The binder, a nanobody, covered a largely helical surface of an anti-sigma factor antagonist from Solirubrobacterales, where hydrophobic side chains lay among small polar residues and a few charged ones. All structures and binding effects described here were predicted by computation, and none was measured.

Target sequence: MSLPPHEPPPFSLEQRRAQDGSRVVTVRGEIDLATAPEVQQALGARQDGETALVLDLLGTSFLDSSGIRVLVEAHRHGAAQGVPFRVAGSRPVRELLETTGVAAHLELVDAPPA

Starting nanobody sequence: QVQLVETGGGLVQAGGSLRLSCVASGGSFGIFFMGWFRQAPGKERDFVAGIFIAVDFIYYQDSVKGRFTISRDNAKNTVYLQMNSLKPEDTAVYYCKAVPHDERPNRDLDEVWGRGTLVTVSS

Modelled complex:
Amino acid sequence: MSLPPHEPPPFSLEQRRAQDGSRVVTVRGEIDLATAPEVQQALGARQDGETALVLDLLGTSFLDSSGIRVLVEAHRHGAAQGVPFRVAGSRPVRELLETTGVAAHLELVDAPPA
Amino acid sequence: QVQLVETGGGLVQAGGSLRLSCVASGGSFGIFFMGWFRQAPGKERDFVAGIFIAVDFIYYQDSVKGRFTISRDNAKNTVYLQMNSLKPEDTAVYYCKAVPHDERPNRDLDEVWGRGTLVTVSS
Repeated sequence: MSLPPHEPPPFSLEQRRAQDGSRVVTVRGEIDLATAPEVQQALGARQDGETALVLDLLGTSFLDSSGIRVLVEAHRHGAAQGVPFRVAGSRPVRELLETTGVAAHLELVDAPPA
Repeated sequence: QVQLVETGGGLVQAGGSLRLSCVASGGSFGIFFMGWFRQAPGKERDFVAGIFIAVDFIYYQDSVKGRFTISRDNAKNTVYLQMNSLKPEDTAVYYCKAVPHDERPNRDLDEVWGRGTLVTVSS
């Protein structure tokens, strides 16, 4: 039941509908080659009536090239569908997005909606 | 420790083409990202094109999509920017950037810039 001390948090992904109608996908742990497909699938699974899609990465400390692809493709998909895509990024994630030029094309927010 | 050298800039007429090269040397570590940024006089340095090396994922600024192509040499840490259908608004100093692979958080010291190469597009 209890996790051993000193191990990193495992990858997890949860979804919820916020009160404003947004679909919020929350990721903890790391996004890499092993986990990126699950994130991509969750972001692509459109729900009726959602007003926006928010990816919550506040609990994500690492994002590799696979994760970058997921973000860019989710942005493009949202633009094509007319559904806003927003990202709540931890400080390391925001820095990576800035240094690689991706942040200029994303809507970054401080926190997901309640 | 990693050093970047850009070449290939110059003066070209509108509608013309140039090919820029960026060679990374001096490091023994892998590279996560290589890309091109540009700075027009009086403007901030803006992203142009990038490649995420491990997954060969390529990303372009919308204004250059379809006109510019980034590619790399599989045998070297070298990237190219083929610039076609050049416009006067493409006039800028073009800089290469590299972000070495680092699986640990050491963000402040990771990125490397080249010296820049001037591209001038006359009408």

Numbering ran sequentially along each chain, without an antibody scheme. In the starting design, which served as the first lead, CDR1 residues F32 and F33 met target D64, S65, L96 and T100, while framework F47 rested on target T100 and G101. CDR2 residues F52, V55, F57 and Y59 spanned target S65, I68, R69, V72, T100, V102 and H105. From CDR3, K97 and E111 hydrogen-bonded to target T99. Each mutant was made from the current lead and compared with it, and its substitutions were carried forward only if it became the new lead.

The first mutant combined F57L and Y59G in CDR2, where F57 had rested against target R69 and V72, and Y59 against target V102 and H105. The calculation strongly disfavored it. The binder could not be placed reliably, perhaps because losing both rings removed too much packing surface.

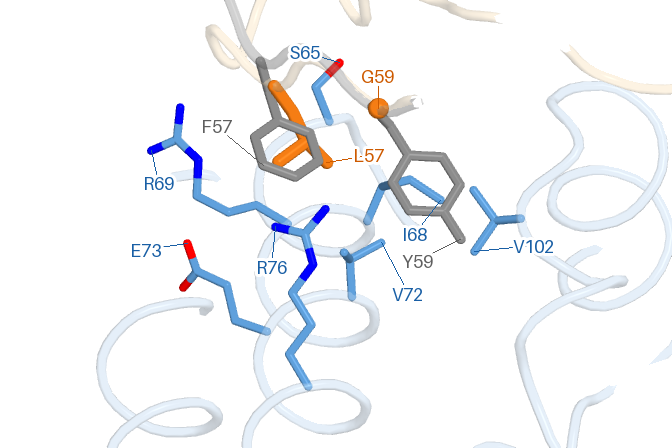
F57L and Y59G overlaid on the lead's pose near target R69, V72 and V102, with old side chains in gray, new ones in orange and target residues in blue. Each close-up shows one of several predicted models, with close polar atoms joined by dashes; the description keeps to bonds found in a majority of the models.

F33G removed the CDR1 ring lying on target T100, and R107H changed a CDR3 residue that grazed target E95. This mutant underperformed badly in silico and gave no dependable binding geometry. Glycine offers no side chain and loosens the backbone, a plausible cause, although R107H may have contributed.

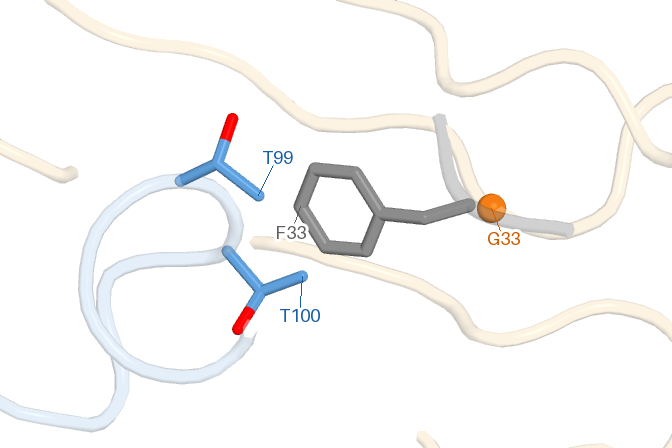
F33G overlaid on the lead's pose beside target T99 and T100.

F57Y added a hydroxyl to the ring facing target R69 and V72, while K97R replaced the lysine hydrogen-bonded to the side chain and backbone of target T99. The pair was disfavored by the calculation, and its placement was uncertain. Either the added polarity or the bulkier guanidinium group may have fitted poorly.

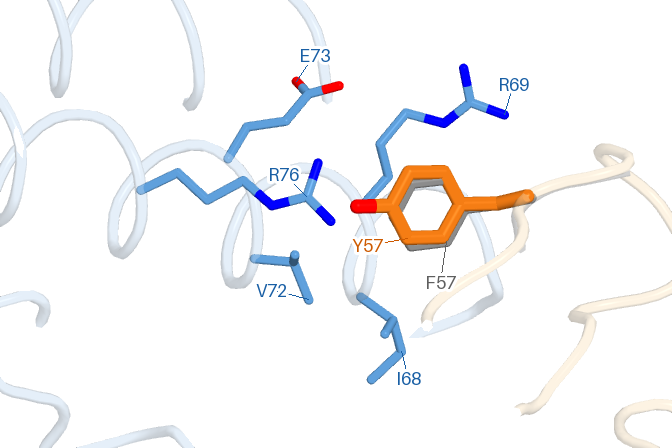
F57Y with target I68, R69 and V72.

In the F33L and F57L mutant, leucines replaced the rings contacting target T100 and target R69 and V72, respectively. It underperformed by a wide margin in silico. No trustworthy complex emerged, suggesting that hydrophobicity alone could not replace the broad aromatic face at one or both positions.

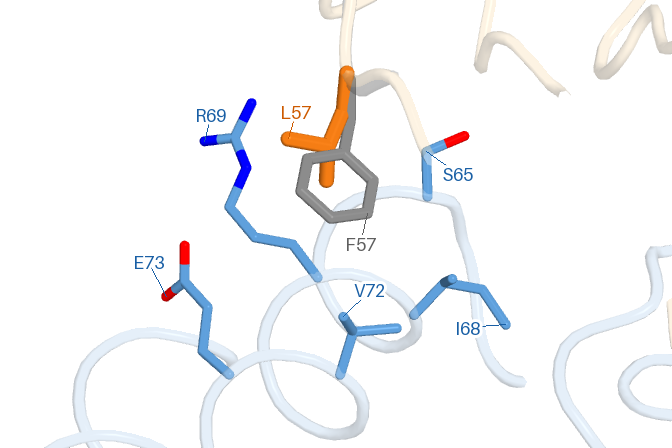
F57L superimposed on the lead's pose near target I68, R69 and V72.

D108E and E111I altered two CDR3 acids: D108 had sat near the like charge of target E95, and E111 had hydrogen-bonded to target T99. The calculation was essentially indifferent, and the current lead was retained. E108 made no lasting contact, whereas I111 packed against target T99. Binder K97 also traded its hydrogen bond to that threonine's side chain for packing, so nonpolar contact may have roughly offset the polar losses.

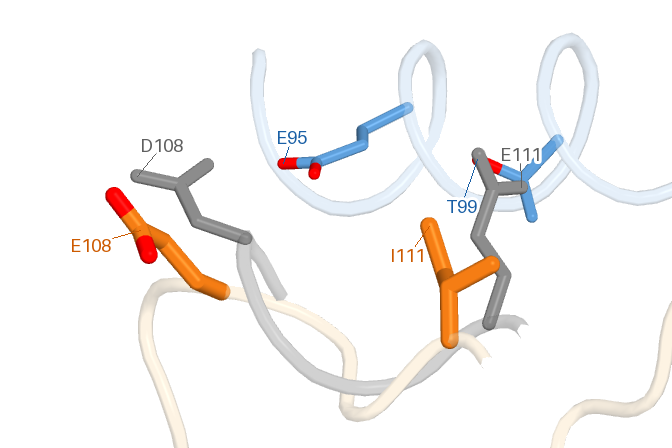
E111I and D108E with target E95 and T99.

F52L and Y59V shortened two CDR2 aromatics. F52 had lain among target S65, I68, T100 and V102, and Y59 against target V102 and H105. The mutant underperformed in silico and could not be positioned with confidence. Smaller aliphatic groups probably covered this patch less completely, though their individual effects were not separated.

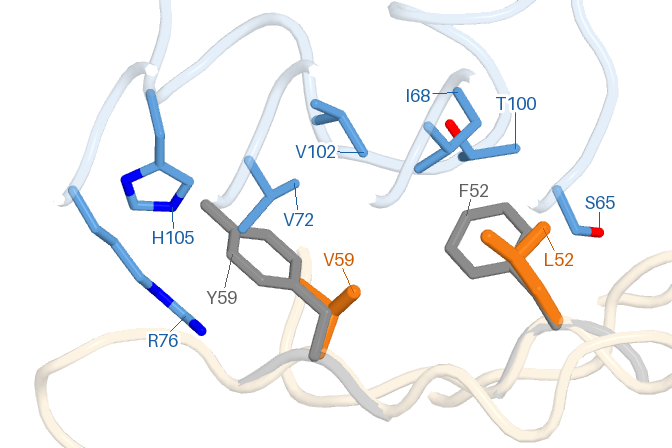
F52L and Y59V overlaid on the lead's pose among target I68, T100, V102 and H105.

F32L changed the CDR1 residue touching target D64, S65 and L96, and L109Y changed a CDR3 residue with no persistent target contact. This mutant was strongly favored by the calculation and became the current lead. In a shifted pose, L32 still met target S65 and L96, while Y109 lay against target F62, L63 and L96 and hydrogen-bonded to the L63 backbone. The backbone of binder A54 gained a hydrogen bond to target R69, binder Y59 gained one to the target T100 backbone, and binder F57 reached target V102, although binder V55 left target S65. The new tyrosine anchor was a likely contributor, but its effect could not be separated from that of F32L.

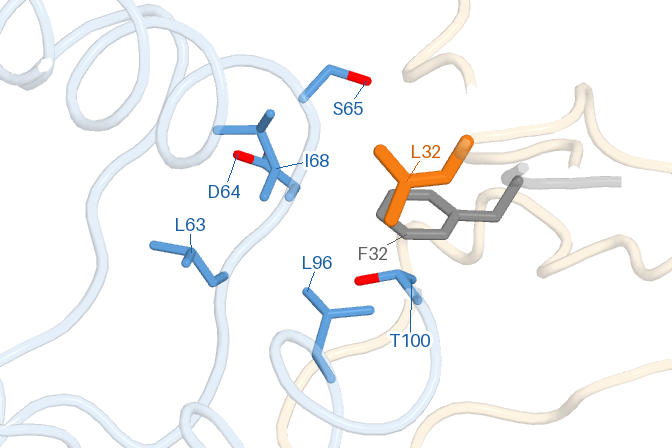
F32L with target D64, S65 and L96.

R107K and Y109F were then made in CDR3. R107 had only brushed target F62, while Y109 held target F62, L63 and L96. In silico, the mutant fell far short of the current lead. Neither new residue kept a stable contact. Since phenylalanine lacks only the hydroxyl, the hydrogen bond to the target L63 backbone may have been what held the ring in place.

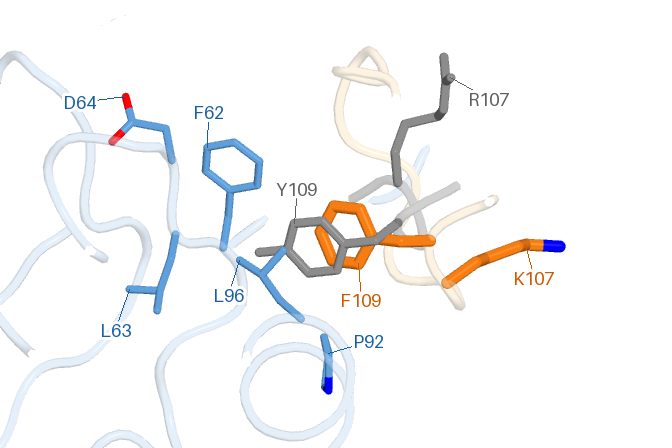
Y109F and R107K near target F62, L63 and L96.

F52I alone replaced the CDR2 ring seated on target I68, T100 and V102. It was heavily disfavored by the calculation. I52 touched target S65, I68 and T100 but not V102, and the pose moved. Binder F47 lost target T100, binder F57 lost target V102, and binder H101 lost a hydrogen bond to target S65. The shorter, β-branched side chain apparently could not span the site or keep its neighbors seated.

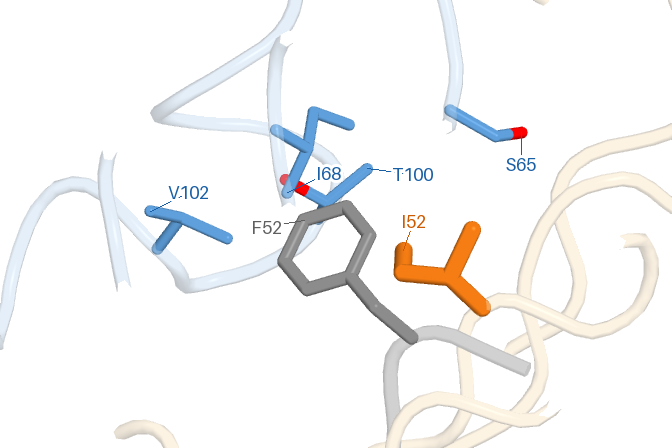
F52I among target S65, I68, T100 and V102.

F52I was also paired with D108T, changing both the ring on target I68, T100 and V102 and a CDR3 acid with no regular partner. This mutant greatly underperformed in silico. I52 again exchanged target V102 for S65, and T108 remained unengaged. Binder L32, A54 and F57 lost their contacts with target L96, R69 and V102, respectively. Removing the charge evidently did not compensate for the isoleucine.

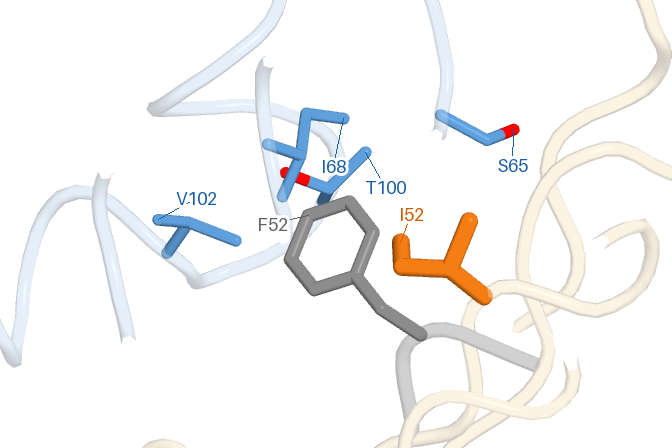
F52I in the double mutant, with target S65, I68, T100 and V102.

F33T and V55E introduced polar side chains where CDR1 had touched target T100 and CDR2 had touched target R69. The calculation strongly disfavored the combination and yielded no reliable arrangement. Glutamate could in principle pair with that arginine, but any benefit may have been outweighed by the loss of the F33 ring or the cost of desolvating a charge.

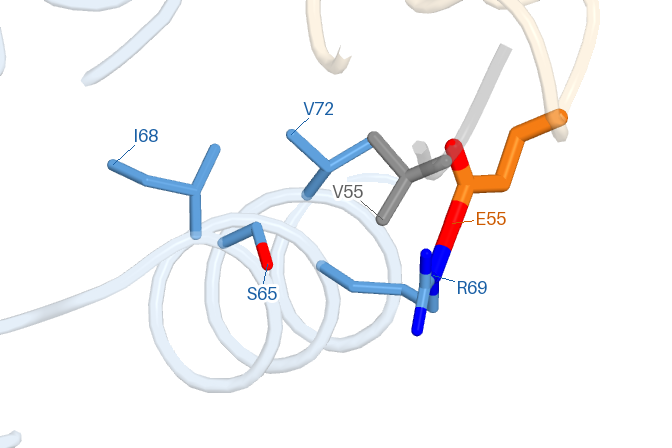
V55E near target S65, I68, R69 and V72.

F57L replaced the CDR2 ring now lying on target V72 and V102, and N106P replaced a CDR3 residue that skimmed target H6 and E30. The mutant underperformed markedly in silico. L57 contacted target I68 and V72 but not V102, and P106 met target H6. Binder L32, V55 and H101 gained packing on target D64, S65 and F62, respectively, but the hydrogen bonds from binder A54 and H101 disappeared. The added contacts seemingly could not offset those losses and the shorter reach of leucine.

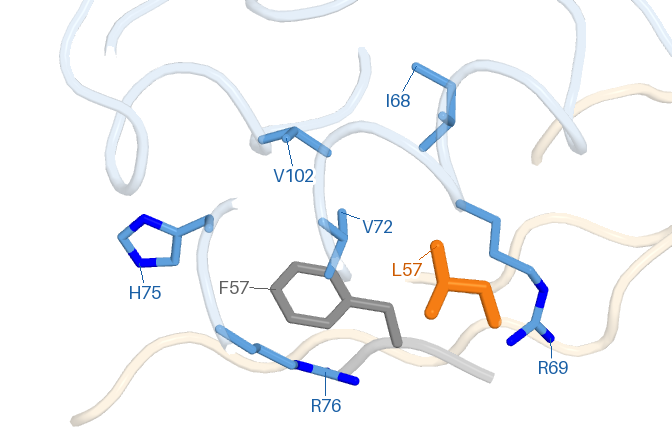
F57L with target I68, V72 and V102.

K97N shortened the residue at the base of CDR3 that hydrogen-bonded to the side chain and backbone of target T99. It was disfavored by the calculation. N97 had no consistent contact, and binder E111 also lost its bond to target T99, although binder R107 gained a salt bridge to target E30 and packing on target F62. The reach of lysine probably helped organize the polar contacts around the threonine.

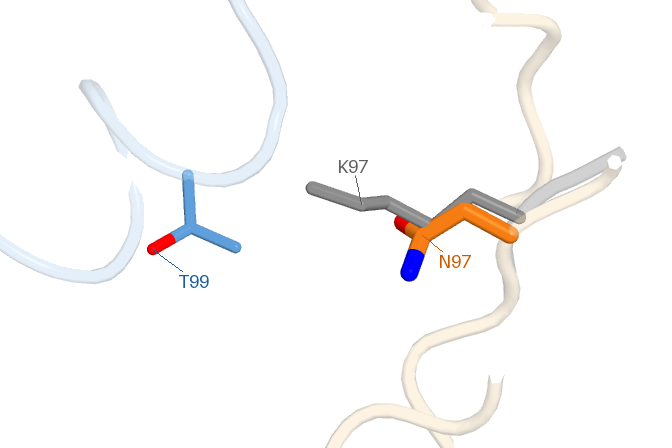
K97N beside target T99.

Y109R put a flexible, charged side chain in place of the tyrosine on target F62, L63 and L96. The calculation disfavored it by a large margin. R109 only grazed target L96, with no bond to the target L63 backbone. Binder L32, A54 and F57 lost contacts, while binder V55 gained target S65 and binder P105 gained target S61 and F62. Arginine can donate hydrogen bonds, but it was presumably a poor match for this nonpolar patch.

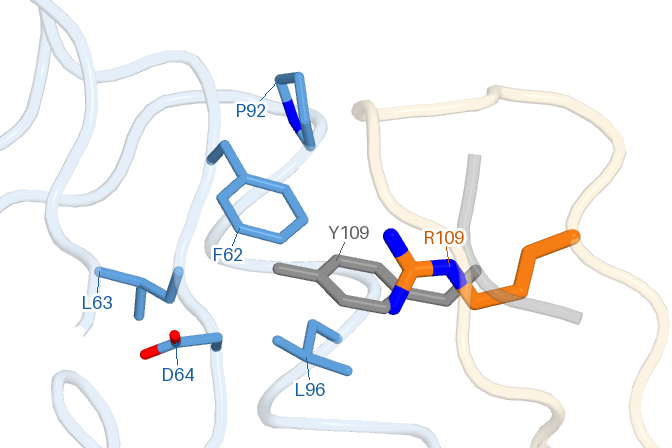
Y109R with target F62, L63 and L96.

D56N and F57W changed adjacent CDR2 residues, the former lightly touching target R76 and the latter resting on target V72 and V102. The mutant outperformed the current lead in silico and replaced it. N56 remained marginal, whereas W57 kept both partners and added target I68, L71 and L106. Binder A54 and H101 lost their hydrogen bonds to target R69 and S65. Fuller occupation of this hydrophobic site by the indole was the likeliest explanation, though D56N was not tested separately.

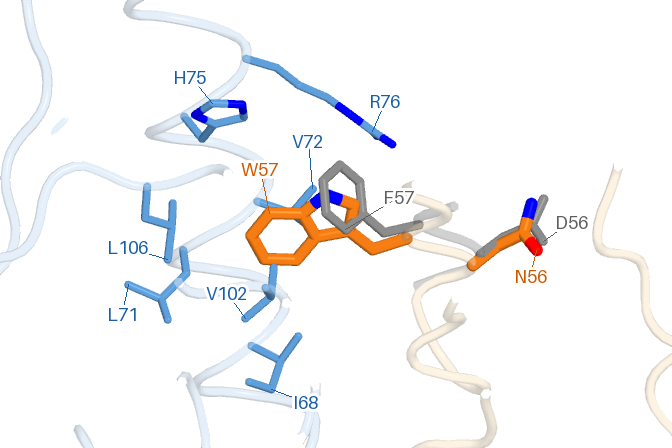
F57W and D56N with target I68, L71, V72, R76, V102 and L106.

P100A replaced a CDR3 proline that had no sustained contact with the target. The calculation favored this mutant, which became the current lead. A100 was likewise unengaged, but binder L32, H101 and E111 gained packing on target D64, F62 and T99, respectively. The effect therefore appeared indirect, with release of the proline's backbone constraint possibly letting the loop settle more closely.

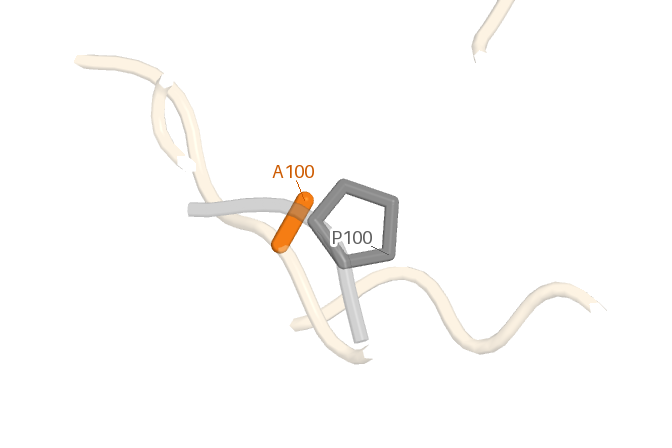
P100A in the binder, with no target residue near enough to be drawn.

W57T exchanged the indole lodged among target I68, L71, V72, V102 and L106 for a small polar group, and V99L enlarged a CDR3 residue in glancing contact with target L96, T99 and T100. In silico, the pair underperformed severely. T57 merely brushed target R69, while L99 rested on target T99. Binder V55 gained contacts with target S65 and R69, but binder Y59 gave up target T100 and G101 for V72, and binder E111 lost its packing on target T99. Vacating the hydrophobic site probably dominated.

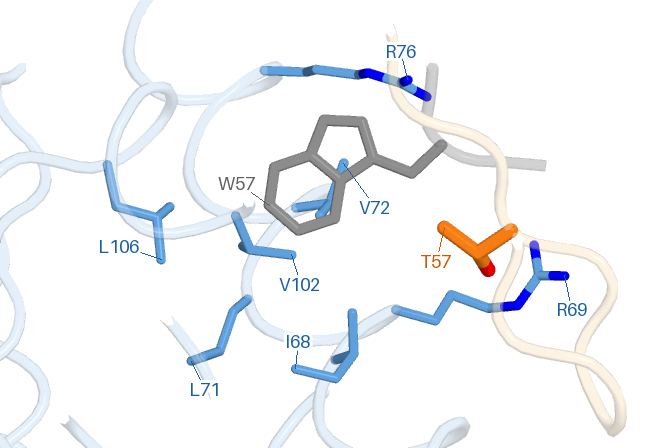
W57T with target I68, R69, L71, V72, V102 and L106.

F52H placed an imidazole where the phenyl ring had contacted target I68, T100 and V102. The substitution was strongly disfavored by the calculation, and no credible placement was found. Together with the isoleucine result, this suggested that the site needed both the size and the nonpolar face of phenylalanine.

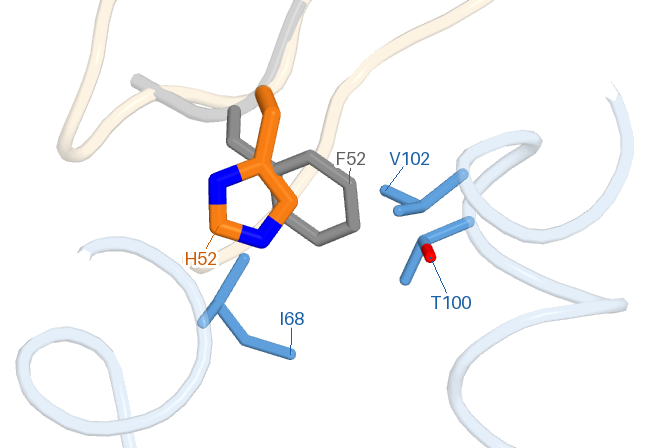
F52H among target I68, T100 and V102.

W57L and Y109F changed the tryptophan on target I68, L71, V72, V102 and L106 and the tyrosine that lay on target F62 and L96 while bonding to the L63 backbone. This mutant greatly underperformed the current lead in silico. L57 touched only target I68 and R69, and F109 only target L96. Binder V55 gained target S65, but binder R107 lost a salt bridge to target D32. Both anchors appeared to have been eroded, and their shares of the loss were unresolved.

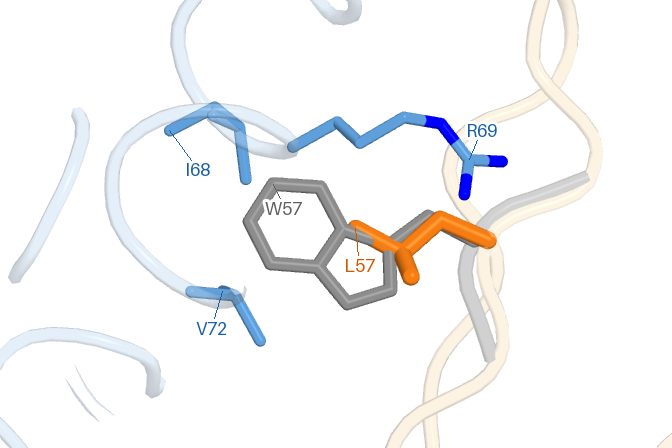
W57L near target I68, R69 and V72, with the lead laid onto the mutant's pose.

The best design overall was the lead obtained with P100A, which carried F32L, D56N, F57W, P100A and L109Y. It was strongly favored over the starting nanobody by the calculation, and its interface was predicted with confidence.

Final nanobody sequence: QVQLVETGGGLVQAGGSLRLSCVASGGSFGILFMGWFRQAPGKERDFVAGIFIAVNWIYYQDSVKGRFTISRDNAKNTVYLQMNSLKPEDTAVYYCKAVAHDERPNRDYDEVWGRGTLVTVSS

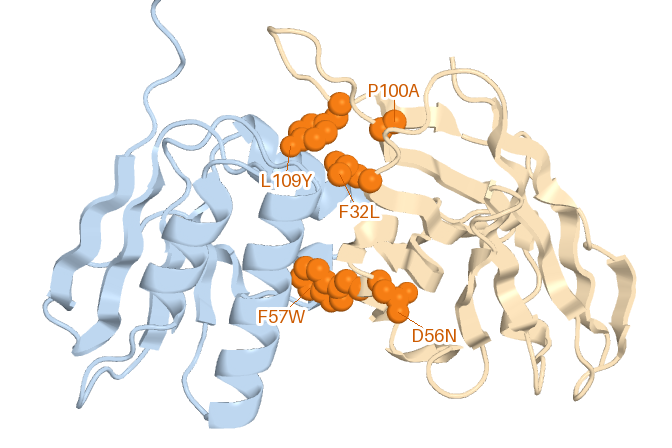
The whole final complex, with the target in pale blue, the binder in pale orange and side chains that differ from the start as orange spheres.

For this target, the predictions favored a binder with large aromatic side chains on the hydrophobic surface and hydrogen bonds around them. They preferred phenylalanine at binder position 52, spanning target I68, T100 and V102; tryptophan at 57, extending across target I68, V72 and V102 to L71 and L106; and tyrosine at 109, with its ring on target F62 and L96 and a hydrogen bond to the L63 backbone. Binder F33, F47 and Y59 covered the region around target T100, although F33 and Y59 were changed only in pairs and F47 was never varied.

At the margins, the favored design had a long lysine at binder position 97 bonding to target T99, leucine at 32 against target D64, S65 and L96, and arginine at 107 forming salt bridges with target E30 and D32. Alanine was preferred to proline at binder position 100, while positions 108 and 111 tolerated a joint change in the starting design. The predictions argued against aliphatic or polar replacements at binder position 52, smaller side chains at 33, 57 or 59, shortening the lysine at 97, and removing either the ring or the hydroxyl at 109.